Designing a nanobody against RaiA

Our target is RaiA, a ribosome-associated translation inhibitor from a Candidatus Woesearchaeota archaeon. The sequence may represent just one domain of the protein.

Target: MAIKYVGVNKLADVQQASVIKISNKYYEKIARCLKKEVDVSLQIKLEDVEGKRERFHIRIQVDQPSRLLRSHAAEWDLNMSLHKAYEAILREIEHKFRTKPLKWRSLIKRQQKDEL

Starting nanobody: QVQLQESGGGLVQAGGSLRLSCAASGHTDSTNSYGWFRQAPGKEREFVGAIGVLLGRTSYADSVKDRFTISRDNAKNTVYLEMNNLKPEDTAVYYCAATEWYHVRTYIEEHYEYWGQGTQVTVSS

The two are predicted to dock like this:
């Protein structure tokens, strides 16, 4: 399991924790659909509108032997933007690979790793 | 692209303390994890501990747990290894390592893309 975060360290600690928690849950789903461990890259950029608003631009990339899977979302709410970007990845997997989620009950448990 | 420089090694008596520093430079904004490894003469390099850039979470090898502490100063791009209650078996060259990836298995040295040149720690009886 490998996730690369870009631009996340500039967020508040509460937001960083949300990014990690949500990303770990979706990683489990992505790996289950693809039936293997994959490398996932998540980039967050903040759009400053009139010096006060923050819009969360999120880009997700999943490495595949045959092709890269990519998505993007931009929302005023961080969690909404994360969910939309990850759900777009899952939708692409189901559509393009016609995969069903497997019972990967133990993918995370078998690796038995503490999160950093 | 990322350069790592260890410092703070030296000679210390058993039971003593030492603090190592790892200064990171270059394209550090894509670095997600730092690790400390050590290699005693005639032995394989072994994992000591790691720290994640996000939230500063740490993990340690069992042999150093509760004696060693890893911390990071984000403003200085510097990672520290605080070593307390040192033992002769802690004698080794200590290496700082970094990766652009958050790996669940922090102890696997092949996951680390960047390495410092090491600093010698010698613990006398």
């Amino acid at each position: 399991m490998a996730i690369k975060y870009v631009g996340v360290n500039k967020l508040a600690d509460v937001q960083q924790a949300s990014v990690i928690k949500i990303s770990n849950k979706y990683y489990e789903k992505i790996a289950r659909c693809l039936k293997k461990e994959v490398d996932v890259s998540l980039q967050i950029k903040l759009e400053d509108v009139e010096g006060k608003r923050e819009r969360f631009h999120i880009r997700i990339q999943v490495d595949q032997p045959s092709r890269l899977l990519r998505s993007h979302a931009a929302e005023w709410d961080l969690n909404m933007s994360l969910h939309k970007a990850y759900e777009a990845i899952l939708r692409e997997i189901e559509h393009k690979f016609r995969t069903k989620p497997l019972k990967w009950r133990s993918l995370i448990k078998r690796q038995q790793k503490d999160e950093l | 692209q990322v350069q790592l420089q260890e410092s703070g090694g030296g000679l210390v008596q058993a039971g003593g303390s030492l603090r190592l520093s790892c200064a990171a430079s270059g394209h550090t904004d894509s670095t997600n994890s730092y690790g400390w490894f050590r290699q005693a003469p005639g032995k394989e390099r072994e994992f000591v501990g790691a720290i994640g850039v996000l939230l500063g979470r740490t993990s340690y090898a069992d042999s150093v747990k509760d004696r060693f502490t890893i911390s990071r100063d984000n403003a200085k791009n510097t990672v520290y290894l605080e070593m307390n209650n040192l033992k002769p078996e802690d004698t080794a060259v200590y290496y700082c390592a970094a990766t652009e990836w958050y790996h669940v298995r922090t102890y696997i040295e092949e996951h680390y893309e960047y390495w410092g040149q090491g600093t010698q720690v010698t613990v006398s009886s």

The site combines the target's N-terminal stretch, M1 to Y5, with helical residues between V8 and E28 and a nearby patch at E37, D39 and V40. Every mutation is in the binder, a 125-residue nanobody numbered sequentially rather than by an antibody scheme. All the structures and binding outcomes we will discuss are computed, not measured.

Mutant 1. We begin with Y102→I in CDR3, trading an aromatic ring for a branched aliphatic side chain. The starting design has no reliable placement on the target, so we cannot say what Y102 touches. By the model, the mutant is less likely to bind. Its placement is uncertain too, leaving no contacts to explain the result.

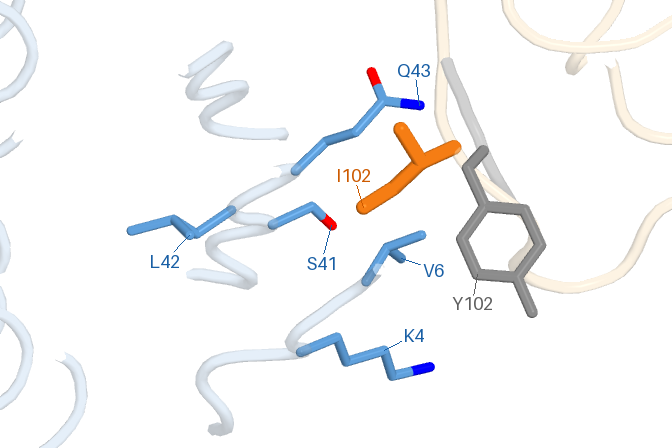
Y102→I near target K4, V6 and S41 to Q43, with the old binder laid onto the new pose, the old side chain gray, the new one orange and target residues blue. Only one of the repeated predictions is pictured each time, with dashes for its possible hydrogen bonds; the discussion ignores those that don't recur across predictions.

Mutant 2. Again from the start, L54→F/S59→W puts aromatic rings into CDR2, at positions whose partners are unknown. The predicted chance of binding falls. The complex remains unresolved, and we cannot separate the effects of the two mutations.

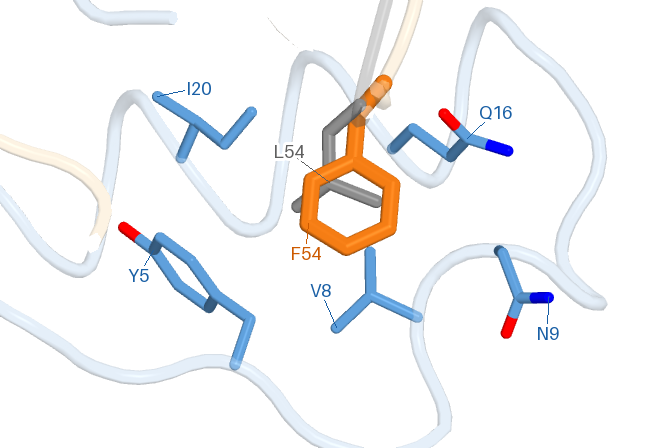
L54→F with target Y5, V8, N9, Q16 and I20.

Mutant 3. G52→R replaces a flexible CDR2 glycine, also without known partners, with a long, positive side chain. The model finds this mutant more likely to bind, and it becomes the best design so far. We now have a credible pose, yet R52 makes no consistent contact with the target. Perhaps losing the glycine settles the loop that carries L54 and L55, but the contacts do not establish that.

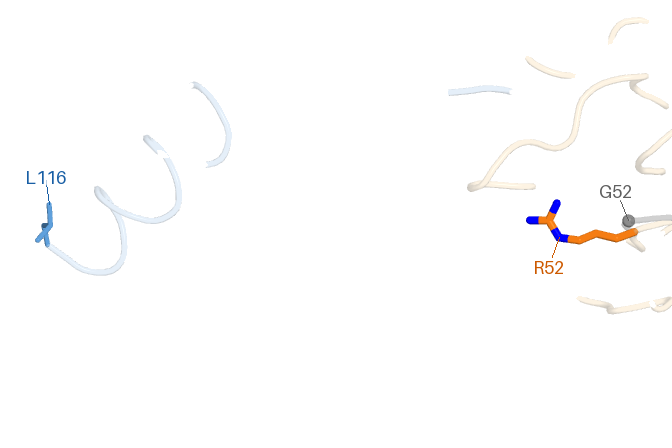
G52→R with target L116.

Mutant 4. Building on R52, we come to L55→K/W101→N. In CDR2, L55 rests against target D13, Q16 and A17, with a backbone hydrogen bond to Q16. In CDR3, W101 lies across target A2, I3, K4 and D39. Binding becomes much less likely in the model, and the pose is no longer dependable. Both mutations swap a hydrophobic side chain for a polar one, plausibly giving up buried surface, though either could be responsible.

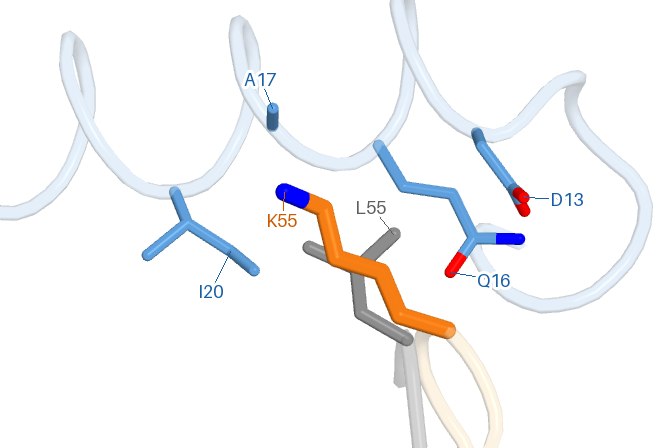
L55→K with target D13, Q16, A17 and I20.

Mutant 5. N32→D puts a negative charge in CDR1, where the asparagine grazes target K4 and Y5. This one is less likely to bind, the model says. D32 only brushes Y5 and forms no salt bridge with K4, while binder Y102 gains contact with target I3. An unpaired charge at the interface may cost more than that gain returns.

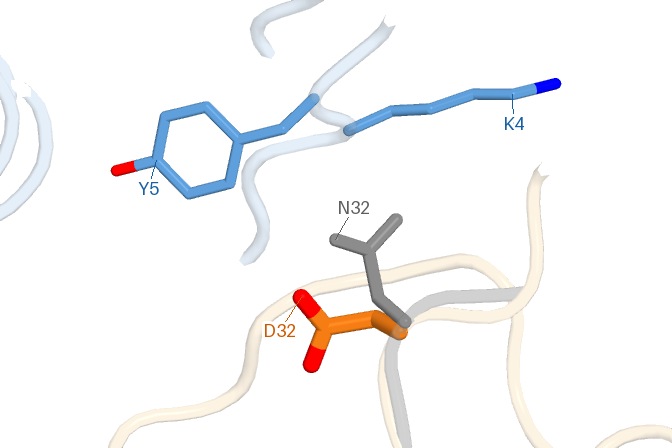
N32→D with target K4 and Y5.

Mutant 6. L55→F/V104→L enlarges two hydrophobic residues: L55, on the target helix at D13, Q16 and A17, and CDR3's V104, against target M1. The predicted likelihood of binding drops sharply, and the model cannot place the binder with confidence. A rigid ring may fit that helix poorly, but the change at 104 could also contribute.

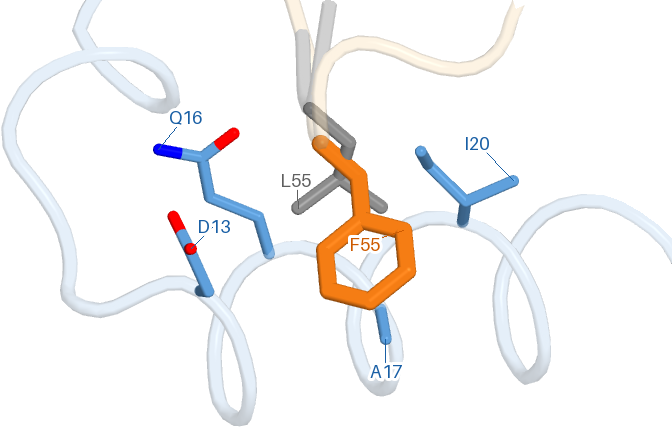
L55→F with target D13, Q16, A17 and I20.

Mutant 7. L54→V shortens a CDR2 side chain nestled among target Y5, V8, N9 and I20. By the model, the mutant is far less likely to bind. The well-defined pose disappears with this single mutation. Valine is still hydrophobic, so the likely explanation is shape: it branches close to the backbone and lacks leucine's reach.

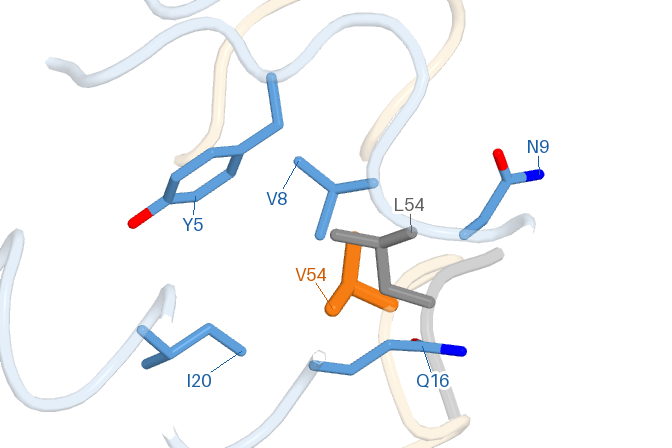
L54→V with target Y5, V8, N9, Q16 and I20.

Mutant 8. V104→R places a long, charged side chain where valine meets target M1. The modelled chance of binding rises, and we carry R104 forward alongside R52. Arginine keeps the M1 contact and adds a salt bridge to target E28. It probably suits this spot because its hydrocarbon stem can lie against methionine while its tip reaches the acid.

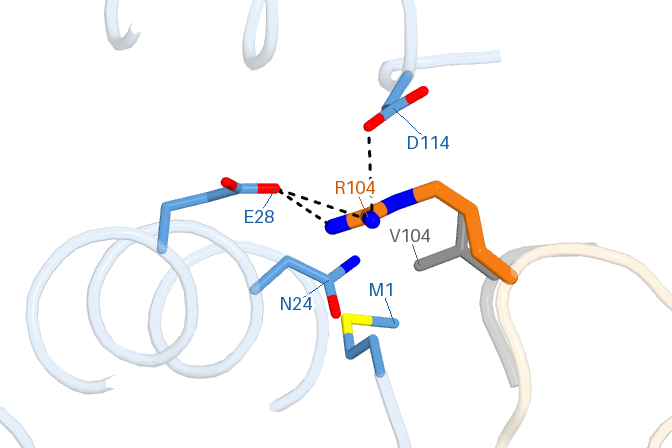
V104→R with target M1, N24, E28 and D114.

Mutant 9. In the best design so far, binder N32 sits against target Y5, and N32→L makes it nonpolar at a similar size. The model rates the mutant less likely to bind. L32 touches both K4 and Y5, so the contacts alone do not explain the decline. The loop may accommodate leucine with some strain.

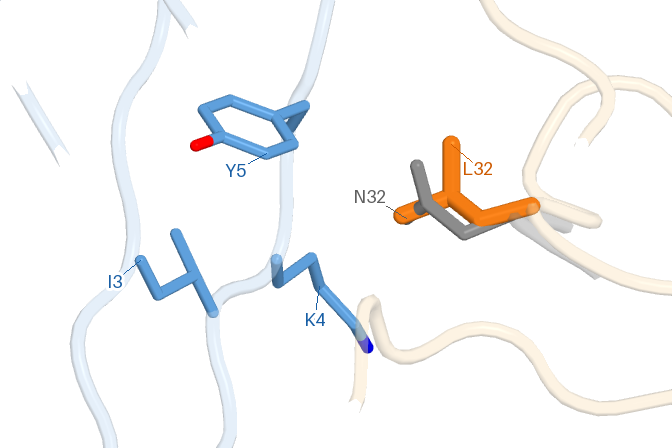
N32→L with target I3, K4 and Y5.

Mutant 10. N32→L/E100→A pairs that leucine with a shorter residue in CDR3. Beforehand, N32 touches target Y5, while E100 leans on target K4 and forms a salt bridge with it. Together, the mutations make binding far less likely by the model. L32 now meets only Y5, and A100 scarcely reaches K4. Since this is a larger decline than with leucine alone, losing the hold on K4 probably adds to the cost.

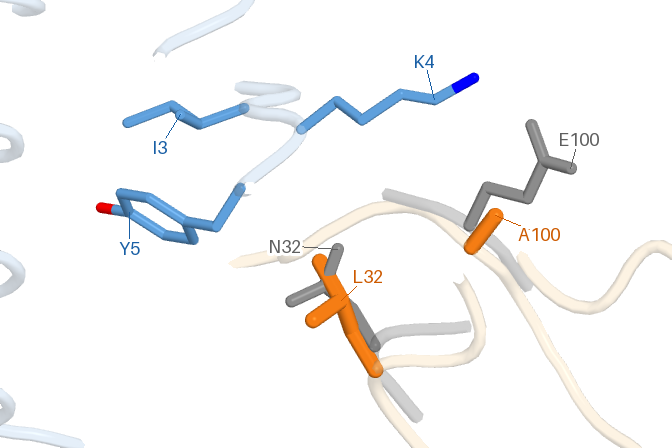
N32→L/E100→A with target I3, K4 and Y5.

Mutant 11. Now consider E100→A alone, removing the glutamate that pairs with target K4 while retaining N32. The predicted chance of binding is about the same, and the best design so far keeps E100. Alanine still sits against K4, without the salt bridge. That bridge seems dispensable here, perhaps because exposed charges are nearly as well satisfied by water. The same mutation is costly alongside L32, so its effect depends on context.

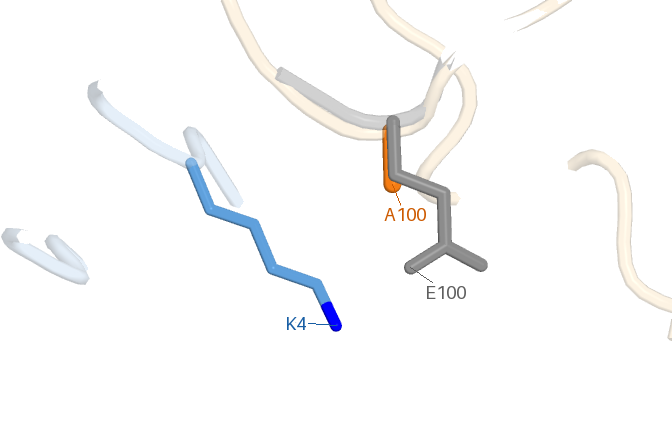
E100→A with target K4.

Mutant 12. N32→L/S33→G changes adjacent CDR1 residues. N32 touches target Y5, and S33 has no regular partner on the target. The model judges this mutant more likely to bind, so both mutations stay. L32 lies against K4 and Y5, G33 makes no lasting contact, and binder R57 picks up target L116. Leucine alone was unfavorable, so glycine makes the difference in this pairing, possibly by giving the loop room or flexibility to seat it. We have no result for glycine alone.

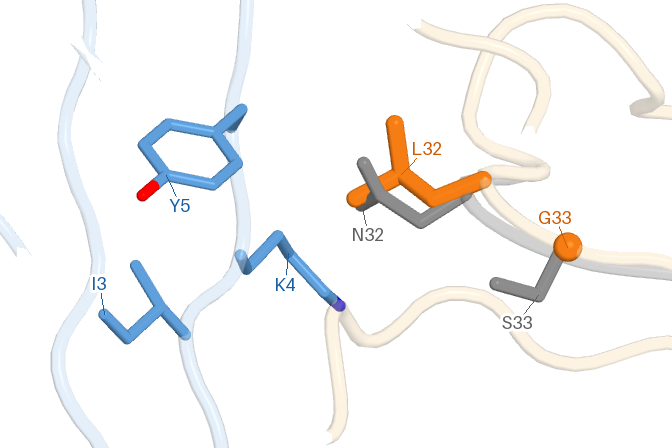
N32→L/S33→G with target I3, K4 and Y5.

Mutant 13. R105→D reverses the charge of a CDR3 residue that skims Q112 and E115 in the target's C-terminal tail. Binding is again more likely by the model, and D105 joins the best design so far. The aspartate has no persistent target contact, and the binder also loses its contacts from R57 to L116 and from R104 to Q112. Those losses do not explain an improvement, but they suggest that holding the tail is unnecessary.

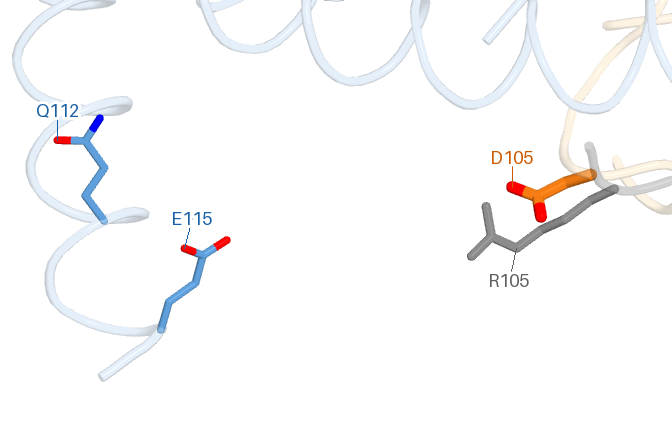
R105→D with target Q112 and E115.

Mutant 14. L54→I keeps the side chain's size and moves its branch point, at the position surrounded by target Y5, V8, N9 and I20. In the model, this makes binding less likely. I54 keeps Y5, V8 and I20 but exchanges N9 for Q16, and neighboring binder L55 loses its contact with I20. As with valine, branching near the backbone seems to fit poorly, here disturbing the adjacent leucine too.

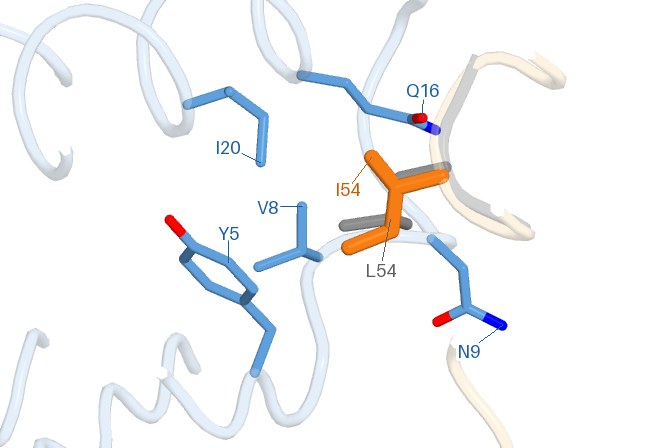
L54→I with target Y5, V8, N9, Q16 and I20.

Mutant 15. L54→I/E100→W combines isoleucine at that same position with a bulky ring in place of the glutamate bridging to target K4. The model finds the mutant much less likely to bind and offers no trustworthy pose. The decline exceeds that of isoleucine alone, so tryptophan appears to add harm. Since alanine can be tolerated at 100, crowding may matter as well as the lost charge.

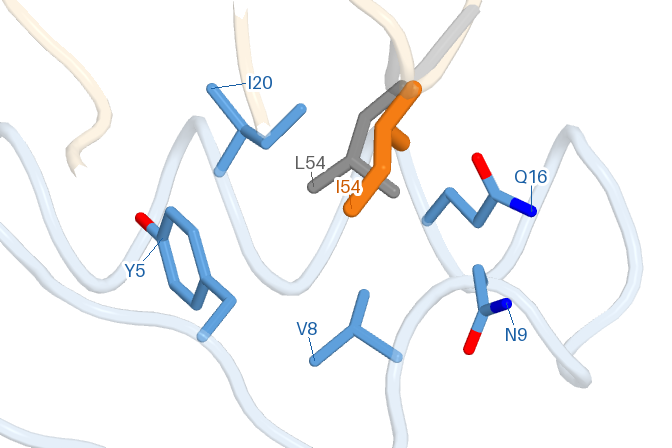
L54→I with target Y5, V8, N9, Q16 and I20, the mutant laid onto the earlier design's pose.

The best design overall is mutant 13, carrying N32→L/S33→G/G52→R/V104→R/R105→D. By the model, it is far more likely to bind than the start, and its interface is confidently predicted.

Final nanobody: QVQLQESGGGLVQAGGSLRLSCAASGHTDSTLGYGWFRQAPGKEREFVGAIRVLLGRTSYADSVKDRFTISRDNAKNTVYLEMNNLKPEDTAVYYCAATEWYHRDTYIEEHYEYWGQGTQVTVSS

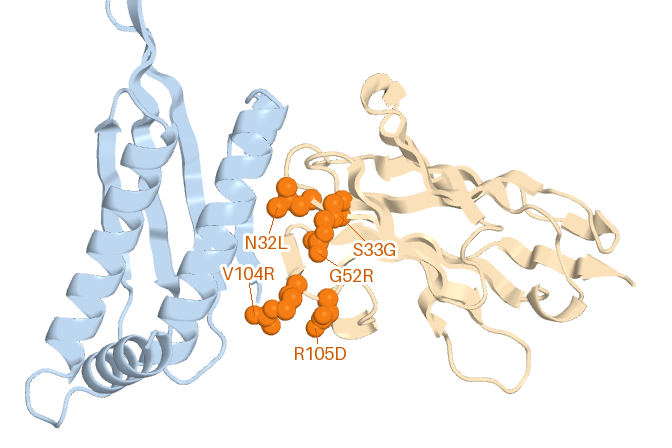
The final complex, with the target pale blue, the binder pale orange and side chains that differ from the start as orange spheres.

So what does this target want? The predictions favor a pair of CDR2 leucines, with binder L54 among target Y5, V8, N9 and I20, and L55 along D13, Q16, A17 and I20. Leucine is the best residue tried at 54. The case at 55 is less direct, since it only changed alongside other positions.

They also favor a CDR3 that grips the target's N-terminal stretch. Binder W101 covers A2 to K4 and D39, while Y102 lies against M1, I3, Y5 and I20, although neither ring is tested alone in an established pose. Backbone hydrogen bonds join Y102 to target I3 and R104 to target M1, and R104's long, positive side chain reaches E28. Binder E100 pairs with target K4 and looks worth keeping when L32 is present.

Around this core, the predictions favor binder L32 together with G33, plus R52 and D105, though of these only L32 steadily touches the target. They argue against valine or isoleucine at 54, aspartate at 32, leucine at 32 without its neighboring glycine and, more tentatively, a bulky ring at 100.